User: The target is a gamma-butyrobetaine hydroxylase-like N-terminal domain-containing protein from Pseudomonadota.

Target sequence: MSDRPWPTRLSFKRSDSVLDISFEGGDRYAIPFELLRVESPSAEVQGHAPDQKKLVSGKSGVQITAADPVGRYAVRLSFDDGHDSGIYSWDYLHELGENADALMQAYRDRLKASGLPH

Starting minibinder: SREREAIRRIKREYFARMREVLRKMEAAVGDPEEFRRLEREFEEVLEEYQEEMAKVAAAAGKIYVFMESSPGILPILRRLERIERRFRRRQ

Predicted structure:
Amino acid sequence: MSDRPWPTRLSFKRSDSVLDISFEGGDRYAIPFELLRVESPSAEVQGHAPDQKKLVSGKSGVQITAADPVGRYAVRLSFDDGHDSGIYSWDYLHELGENADALMQAYRDRLKASGLPH
Amino acid sequence: SREREAIRRIKREYFARMREVLRKMEAAVGDPEEFRRLEREFEEVLEEYQEEMAKVAAAAGKIYVFMESSPGILPILRRLERIERRFRRRQ
């Protein structure tokens, strides 16, 4: 049963720099704020095609300062570096949550290979 | 409204409970086993608070959003941090 994940609670934990998100059906994930920032669905990060995605660096200390629902299916997240153009669908947050460890590891590997700071 | 009244009641009840656990933790800084038990209790109370707030939000057709930086929660969490620093210094 996974055709549309529906969140029940978003808990933004500044002390741990994670979004603790709960979904109907019991799925619950901790998504690092850094991952949310570097995987922002905004055009600034993703570009206009999949091969245009930017490798964003230097965001290991980023904090989320606001979360504003957009329609019924998404939330806009505001970061303390001024980035506020990402609108995260519930489907996308579920995907990030499911894959958070693997995505963070792949991201760290890309930073290392590119000589960019964490 | 019924939503606002429920929110006020939950905050009053749970903030009082959290503060009481903090008082006990502060007295227990010299007892590591009791201190860790109280830390778990604080986490459970905070979790229950969020669950109750989420129920109220759901009844209003909303998704509950918790921010540790909120005015009501931040002082409680800052006090917890200070108590935990005292515990660590005694160890």

Reply: All structures and outcomes here are computed predictions, with no laboratory measurement behind them.

User: What does F66L do to the binder?

Reply: Phe66, on the binder's strand, pairs its backbone with target Leu10 and Phe12 and rests against Ser11. The leucine design ranks lower than the start, our baseline. It has no reliable pose, suggesting that the phenyl ring helps seat the strand.

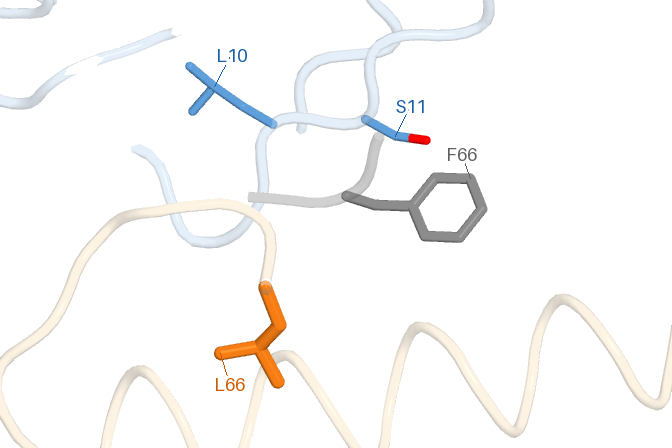
F66L on the baseline pose near target Leu10 and Ser11, with the old side chain gray, the new one orange and target residues blue. Throughout, dashed lines are the polar contacts of just the one model drawn; the description keeps to bonds found in a majority of the models.

User: What about E68A?

Reply: Binder Glu68, in the loop after the strand, touches target Lys13 and hydrogen-bonds to the backbones of Phe12, Arg14 and Ser15, plus the Ser15 side chain. Alanine is predicted to diminish binding. The binder's placement becomes uncertain, plausibly because a methyl group cannot replace the carboxylate's hydrogen bonds.

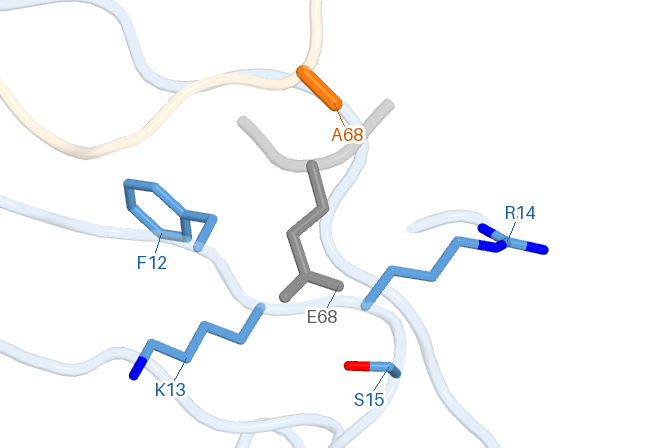
E68A on the baseline pose, with target Phe12, Lys13, Arg14 and Ser15.

User: And I7M?

Reply: Ile7, in the binder's first helix, makes no lasting target contact. The ranking is essentially unchanged, so isoleucine stays. Methionine also lies away from the target, which probably explains the tolerance.

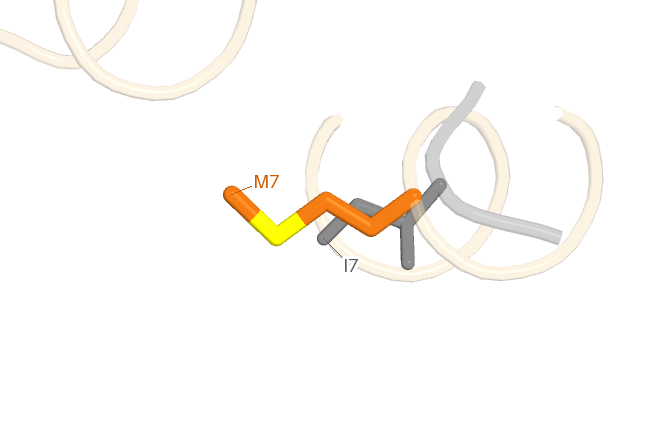
I7M, with no target residue close enough to draw.

User: How does E47D fare?

Reply: Glu47, in the binder's second helix, forms salt bridges with target Arg9 and Arg28. The modelled interface holds steady, and the baseline stands. The shorter aspartate bridges only to Arg9, so keeping the negative charge may be enough.

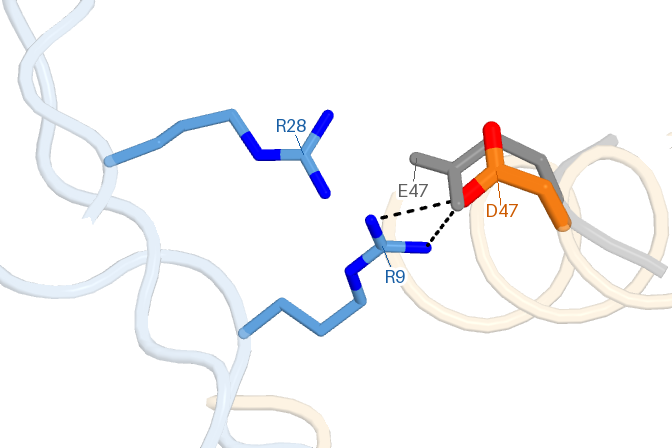
E47D beside target Arg9 and Arg28.

User: What happens with E68N?

Reply: Binder Glu68 engages the target from Phe12 through Ser15. With asparagine, the design ranks far lower. No dependable pose emerges, and a shorter, neutral amide may be a poor stand-in for a carboxylate among these hydrogen-bond donors and basic residues.

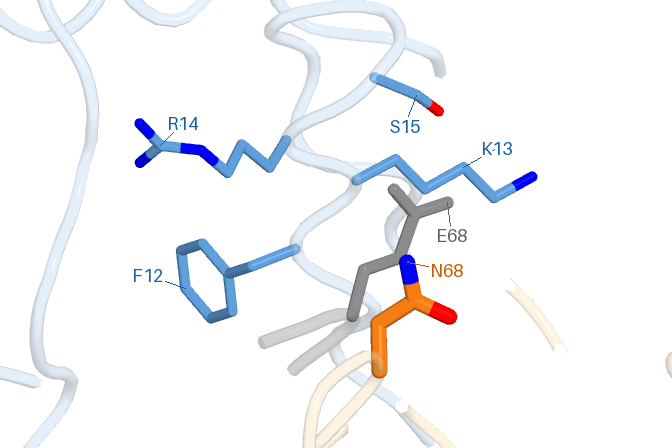
E68N on the baseline pose, with target Phe12 through Ser15.

User: What about M67Y?

Reply: Met67, on the binder's strand, lies against target Phe12 and Thr65. Tyrosine underperforms in silico. The binder docks differently, with the new ring on target Pro7 and Trp90, perhaps because the original site does not suit a ring tipped with a polar hydroxyl.

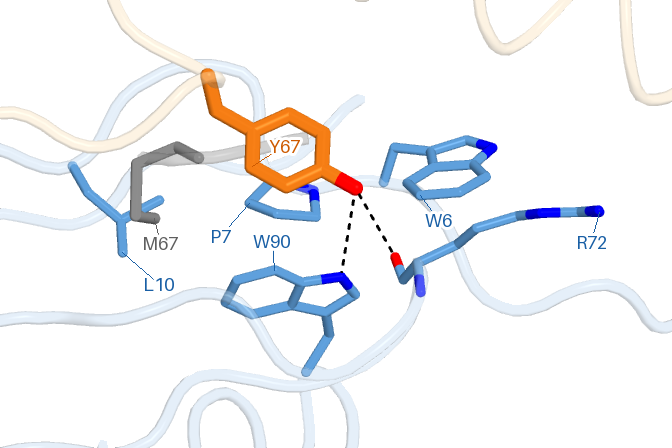
M67Y with the old binder laid onto the new pose, near target Pro7, Leu10 and Trp90.

User: And E47M?

Reply: This removes the acid that pairs binder Glu47 with target Arg9 and Arg28. It is predicted to destabilize the complex. The binder cannot be placed with confidence, and since aspartate is tolerated, the lost charge is the likely cause.

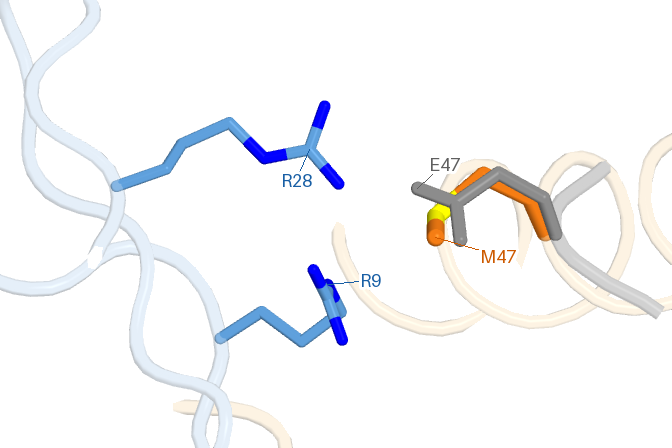
E47M with target Arg9 and Arg28.

User: What does Q50E do?

Reply: Gln50, in the binder's second helix, leans on target Arg9 and hydrogen-bonds to Ser11. The design ranks about level and is not adopted. Glutamate keeps those contacts and adds salt bridges to target Arg9 and Lys13, while binder Phe66 also reaches that lysine. The cost of stripping water from the charges may offset the gain.

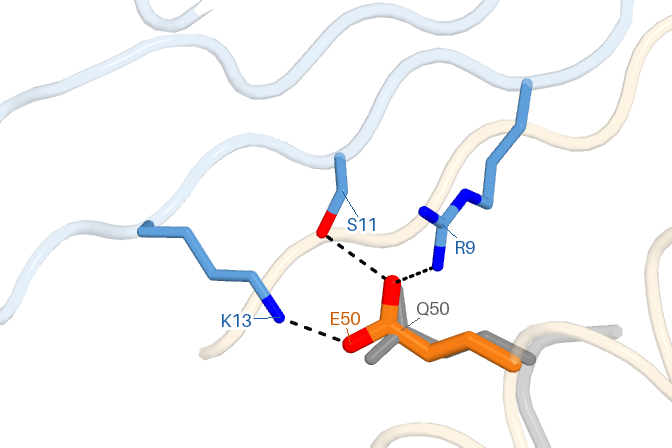
Q50E among target Arg9, Ser11 and Lys13.

User: How about E51K?

Reply: Binder Glu51, on the same helix, only grazes target Arg9. Lysine performs comparably in silico, leaving the baseline in place. The pose changes and lysine finds no steady partner, so the glancing contact seems dispensable.

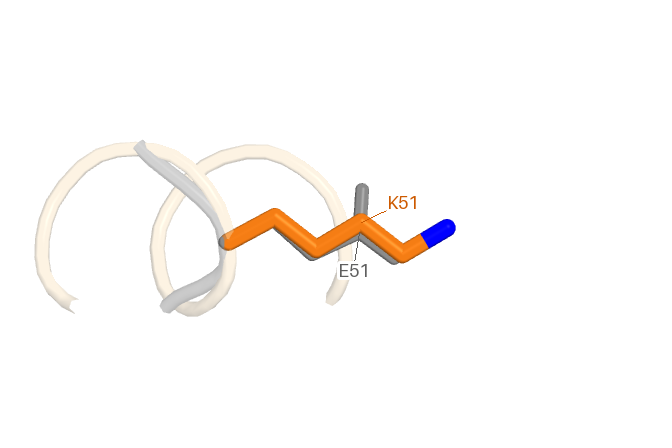
E51K with the old binder laid onto the new pose and no target residue in range.

User: And E39R?

Reply: Glu39, earlier in the binder's second helix, has no persistent contact with the target. The arginine design ranks higher and becomes the baseline. Arginine has no such contact either, so the contacts do not explain this result.

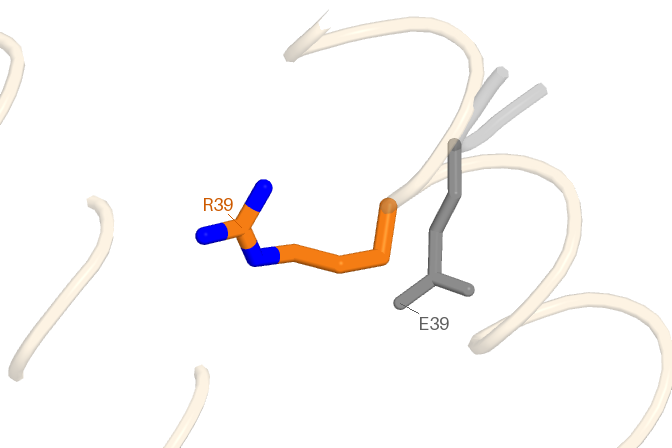
E39R, with no target residue near enough to show.

User: What does E68W do on that background?

Reply: Binder Glu68 now touches target Lys13 and Arg14 and hydrogen-bonds with Arg14 and Ser15. The modelled interface deteriorates sharply. Tryptophan lies against target Arg72 in a different pose, probably because a bulky, uncharged ring cannot reproduce the polar network.

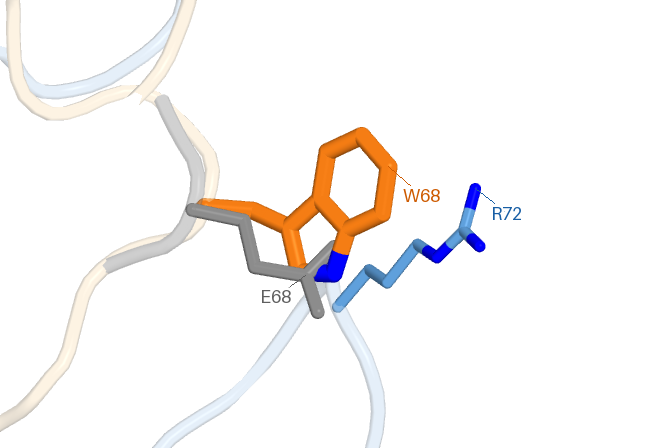
E68W near target Arg72, with the old binder laid onto the new pose.

User: And E68D?

Reply: This shortens the same binder glutamate beside target Lys13, Arg14 and Ser15. Predicted binding is about the same, and glutamate stays. Aspartate keeps only the packing against target Arg14 and the hydrogen bond to its backbone, suggesting that an acid reaching this spot suffices.

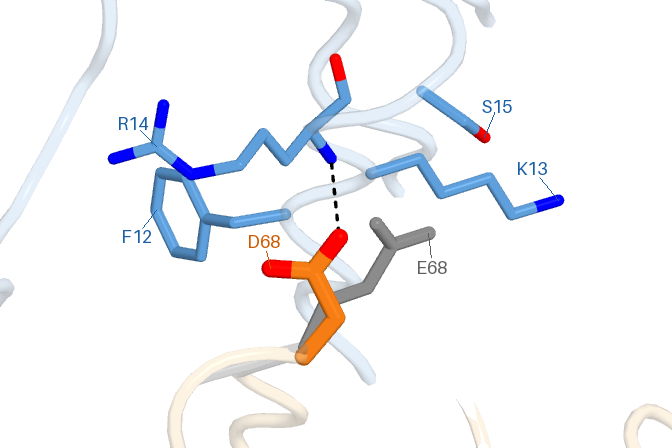
E68D with target Phe12, Lys13, Arg14 and Ser15.

User: How does F66W fare?

Reply: Binder Phe66 sits on target Ser11, its backbone paired with Leu10 and Phe12. Tryptophan is predicted to diminish binding. Yet it keeps those contacts and adds target Lys13, while binder Met67 gains target Ile64. The contacts do not account for the decline, though the leucine result also points to a preference for phenylalanine's shape.

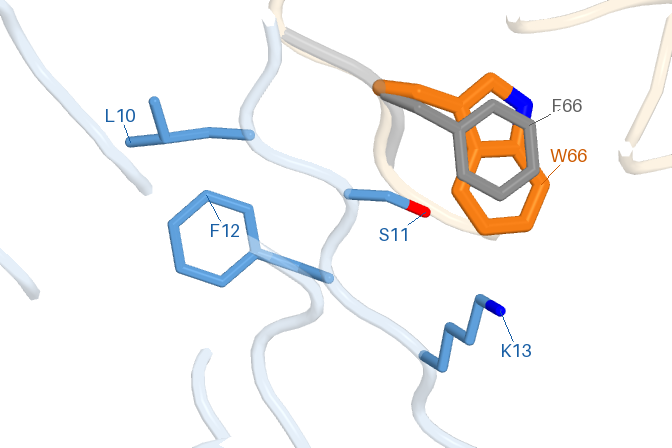
F66W with target Leu10, Ser11, Phe12 and Lys13.

User: What about E51R?

Reply: Binder Glu51 just brushes target Arg9. This design underperforms in silico. Arginine makes the same faint contact. Charge repulsion is conceivable, but lysine is tolerated on the earlier baseline, so the cause remains unclear.

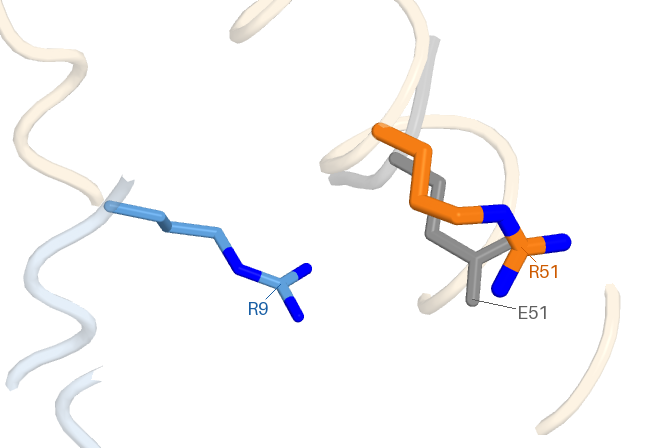
E51R beside target Arg9.

User: What happens with I63Y?

Reply: Ile63, in the loop before the binder's strand, nestles against target Pro7, Thr8 and Trp90. The modelled interface improves, and I63Y joins E39R in the baseline. Tyrosine retains those neighbours and also reaches target Leu10, so its larger ring probably covers this mostly nonpolar patch more fully.

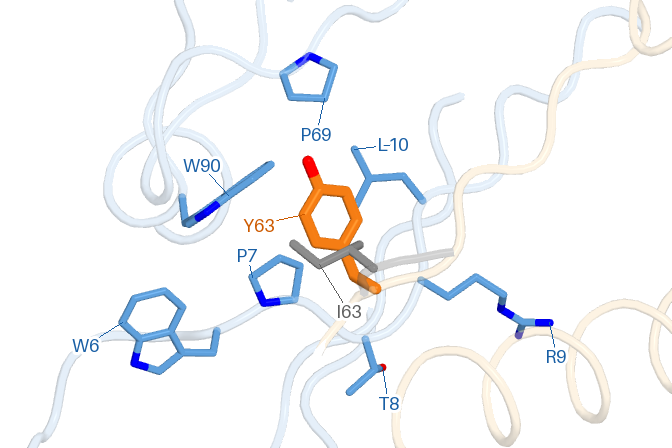
I63Y among target Pro7, Thr8, Leu10 and Trp90.

User: And Y64E?

Reply: Tyr64, on the binder's strand, makes backbone hydrogen bonds with target Thr8 and Leu10 and lies along Arg9. The substitution is predicted to destabilize the complex severely. The pose shifts, leaving glutamate without a steady contact. Although an acid could in principle pair with arginine, the ring's packing and tyrosine's greater strand preference probably matter more.

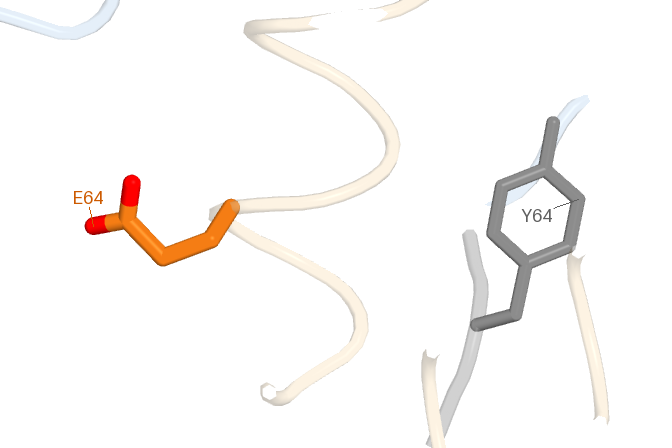
Y64E with the old binder laid onto the new pose and no target residue nearby.

User: What does E68W do with binder Tyr63 present?

Reply: In this baseline, binder Glu68 touches target Arg14 and hydrogen-bonds to its backbone. Tryptophan again ranks far lower. This time there is no trustworthy pose, so the tyrosine apparently cannot compensate for losing the acid.

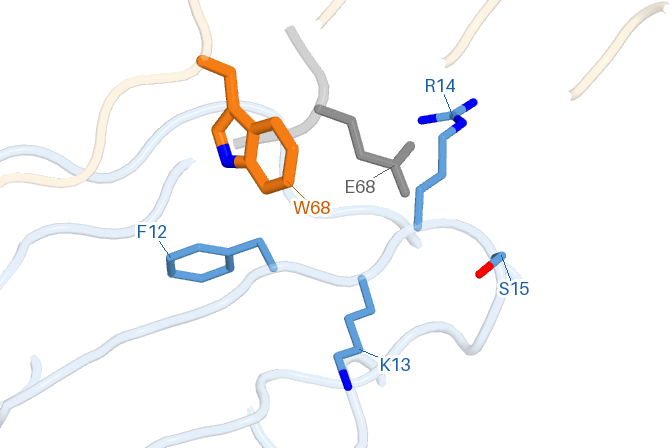
E68W on the baseline pose, with target Phe12 through Ser15.

User: How about M67F?

Reply: Binder Met67 now contacts target Phe12, Thr65 and Ala66. Phenylalanine is predicted to boost binding and is carried forward. It keeps those contacts and adds target Ile64 and Ala67, likely filling a hydrophobic site more completely. Tyrosine's lower rank on the starting baseline may therefore reflect its hydroxyl more than its ring.

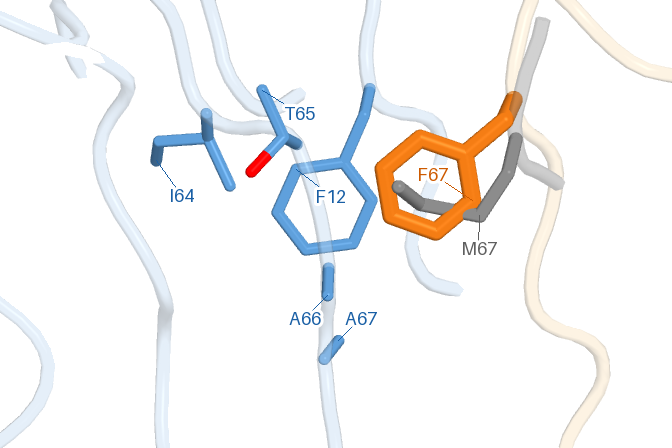
M67F with target Phe12, Ile64, Thr65, Ala66 and Ala67.

User: Which design ranks highest overall?

Reply: The E39R/I63Y/M67F design, which far outperforms the start in silico and has a confidently predicted interface.

Its sequence: SREREAIRRIKREYFARMREVLRKMEAAVGDPEEFRRLRREFEEVLEEYQEEMAKVAAAAGKYYVFFESSPGILPILRRLERIERRFRRRQ

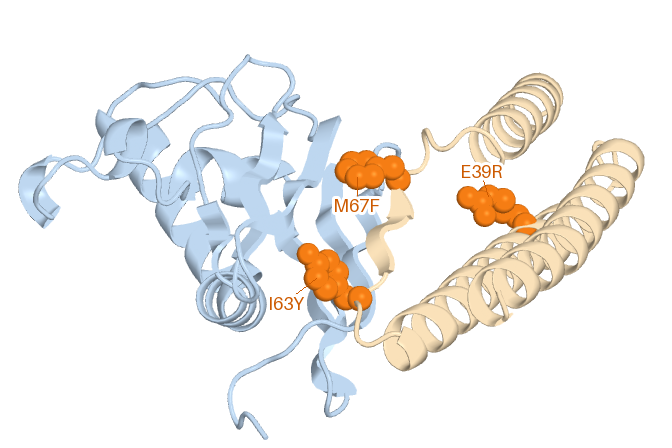
The whole complex, with the target pale blue, the binder pale orange and the E39R/I63Y/M67F side chains as orange spheres.

User: What does this target want from a binder?

Reply: The predictions favor a binder strand that pairs through the backbones of Tyr64 and Phe66 with target Thr8, Leu10 and Phe12, while binder Val65 rests on target Phe12. They also favor particular aromatic rings on the binder: tyrosine at 63 over target Pro7, Leu10 and Trp90, tyrosine at 64 along target Arg9, phenylalanine at 66 on target Ser11, and phenylalanine at 67 between target Phe12 and the stretch from Ile64 to Ala67.

Around that core, acids are preferred at binder position 47, facing target Arg9, and at 68, facing the backbone of target Arg14. Either glutamate or aspartate serves. Binder position 50 accepts glutamine or glutamate to hydrogen-bond with target Ser11, and binder Arg39 is favored for no evident structural reason.

The models argue against removing either acid, or placing glutamate at binder position 64, leucine or tryptophan at 66, tyrosine at 67 or arginine at 51. Extra contacts alone do not guarantee a higher rank, as Q50E and F66W show.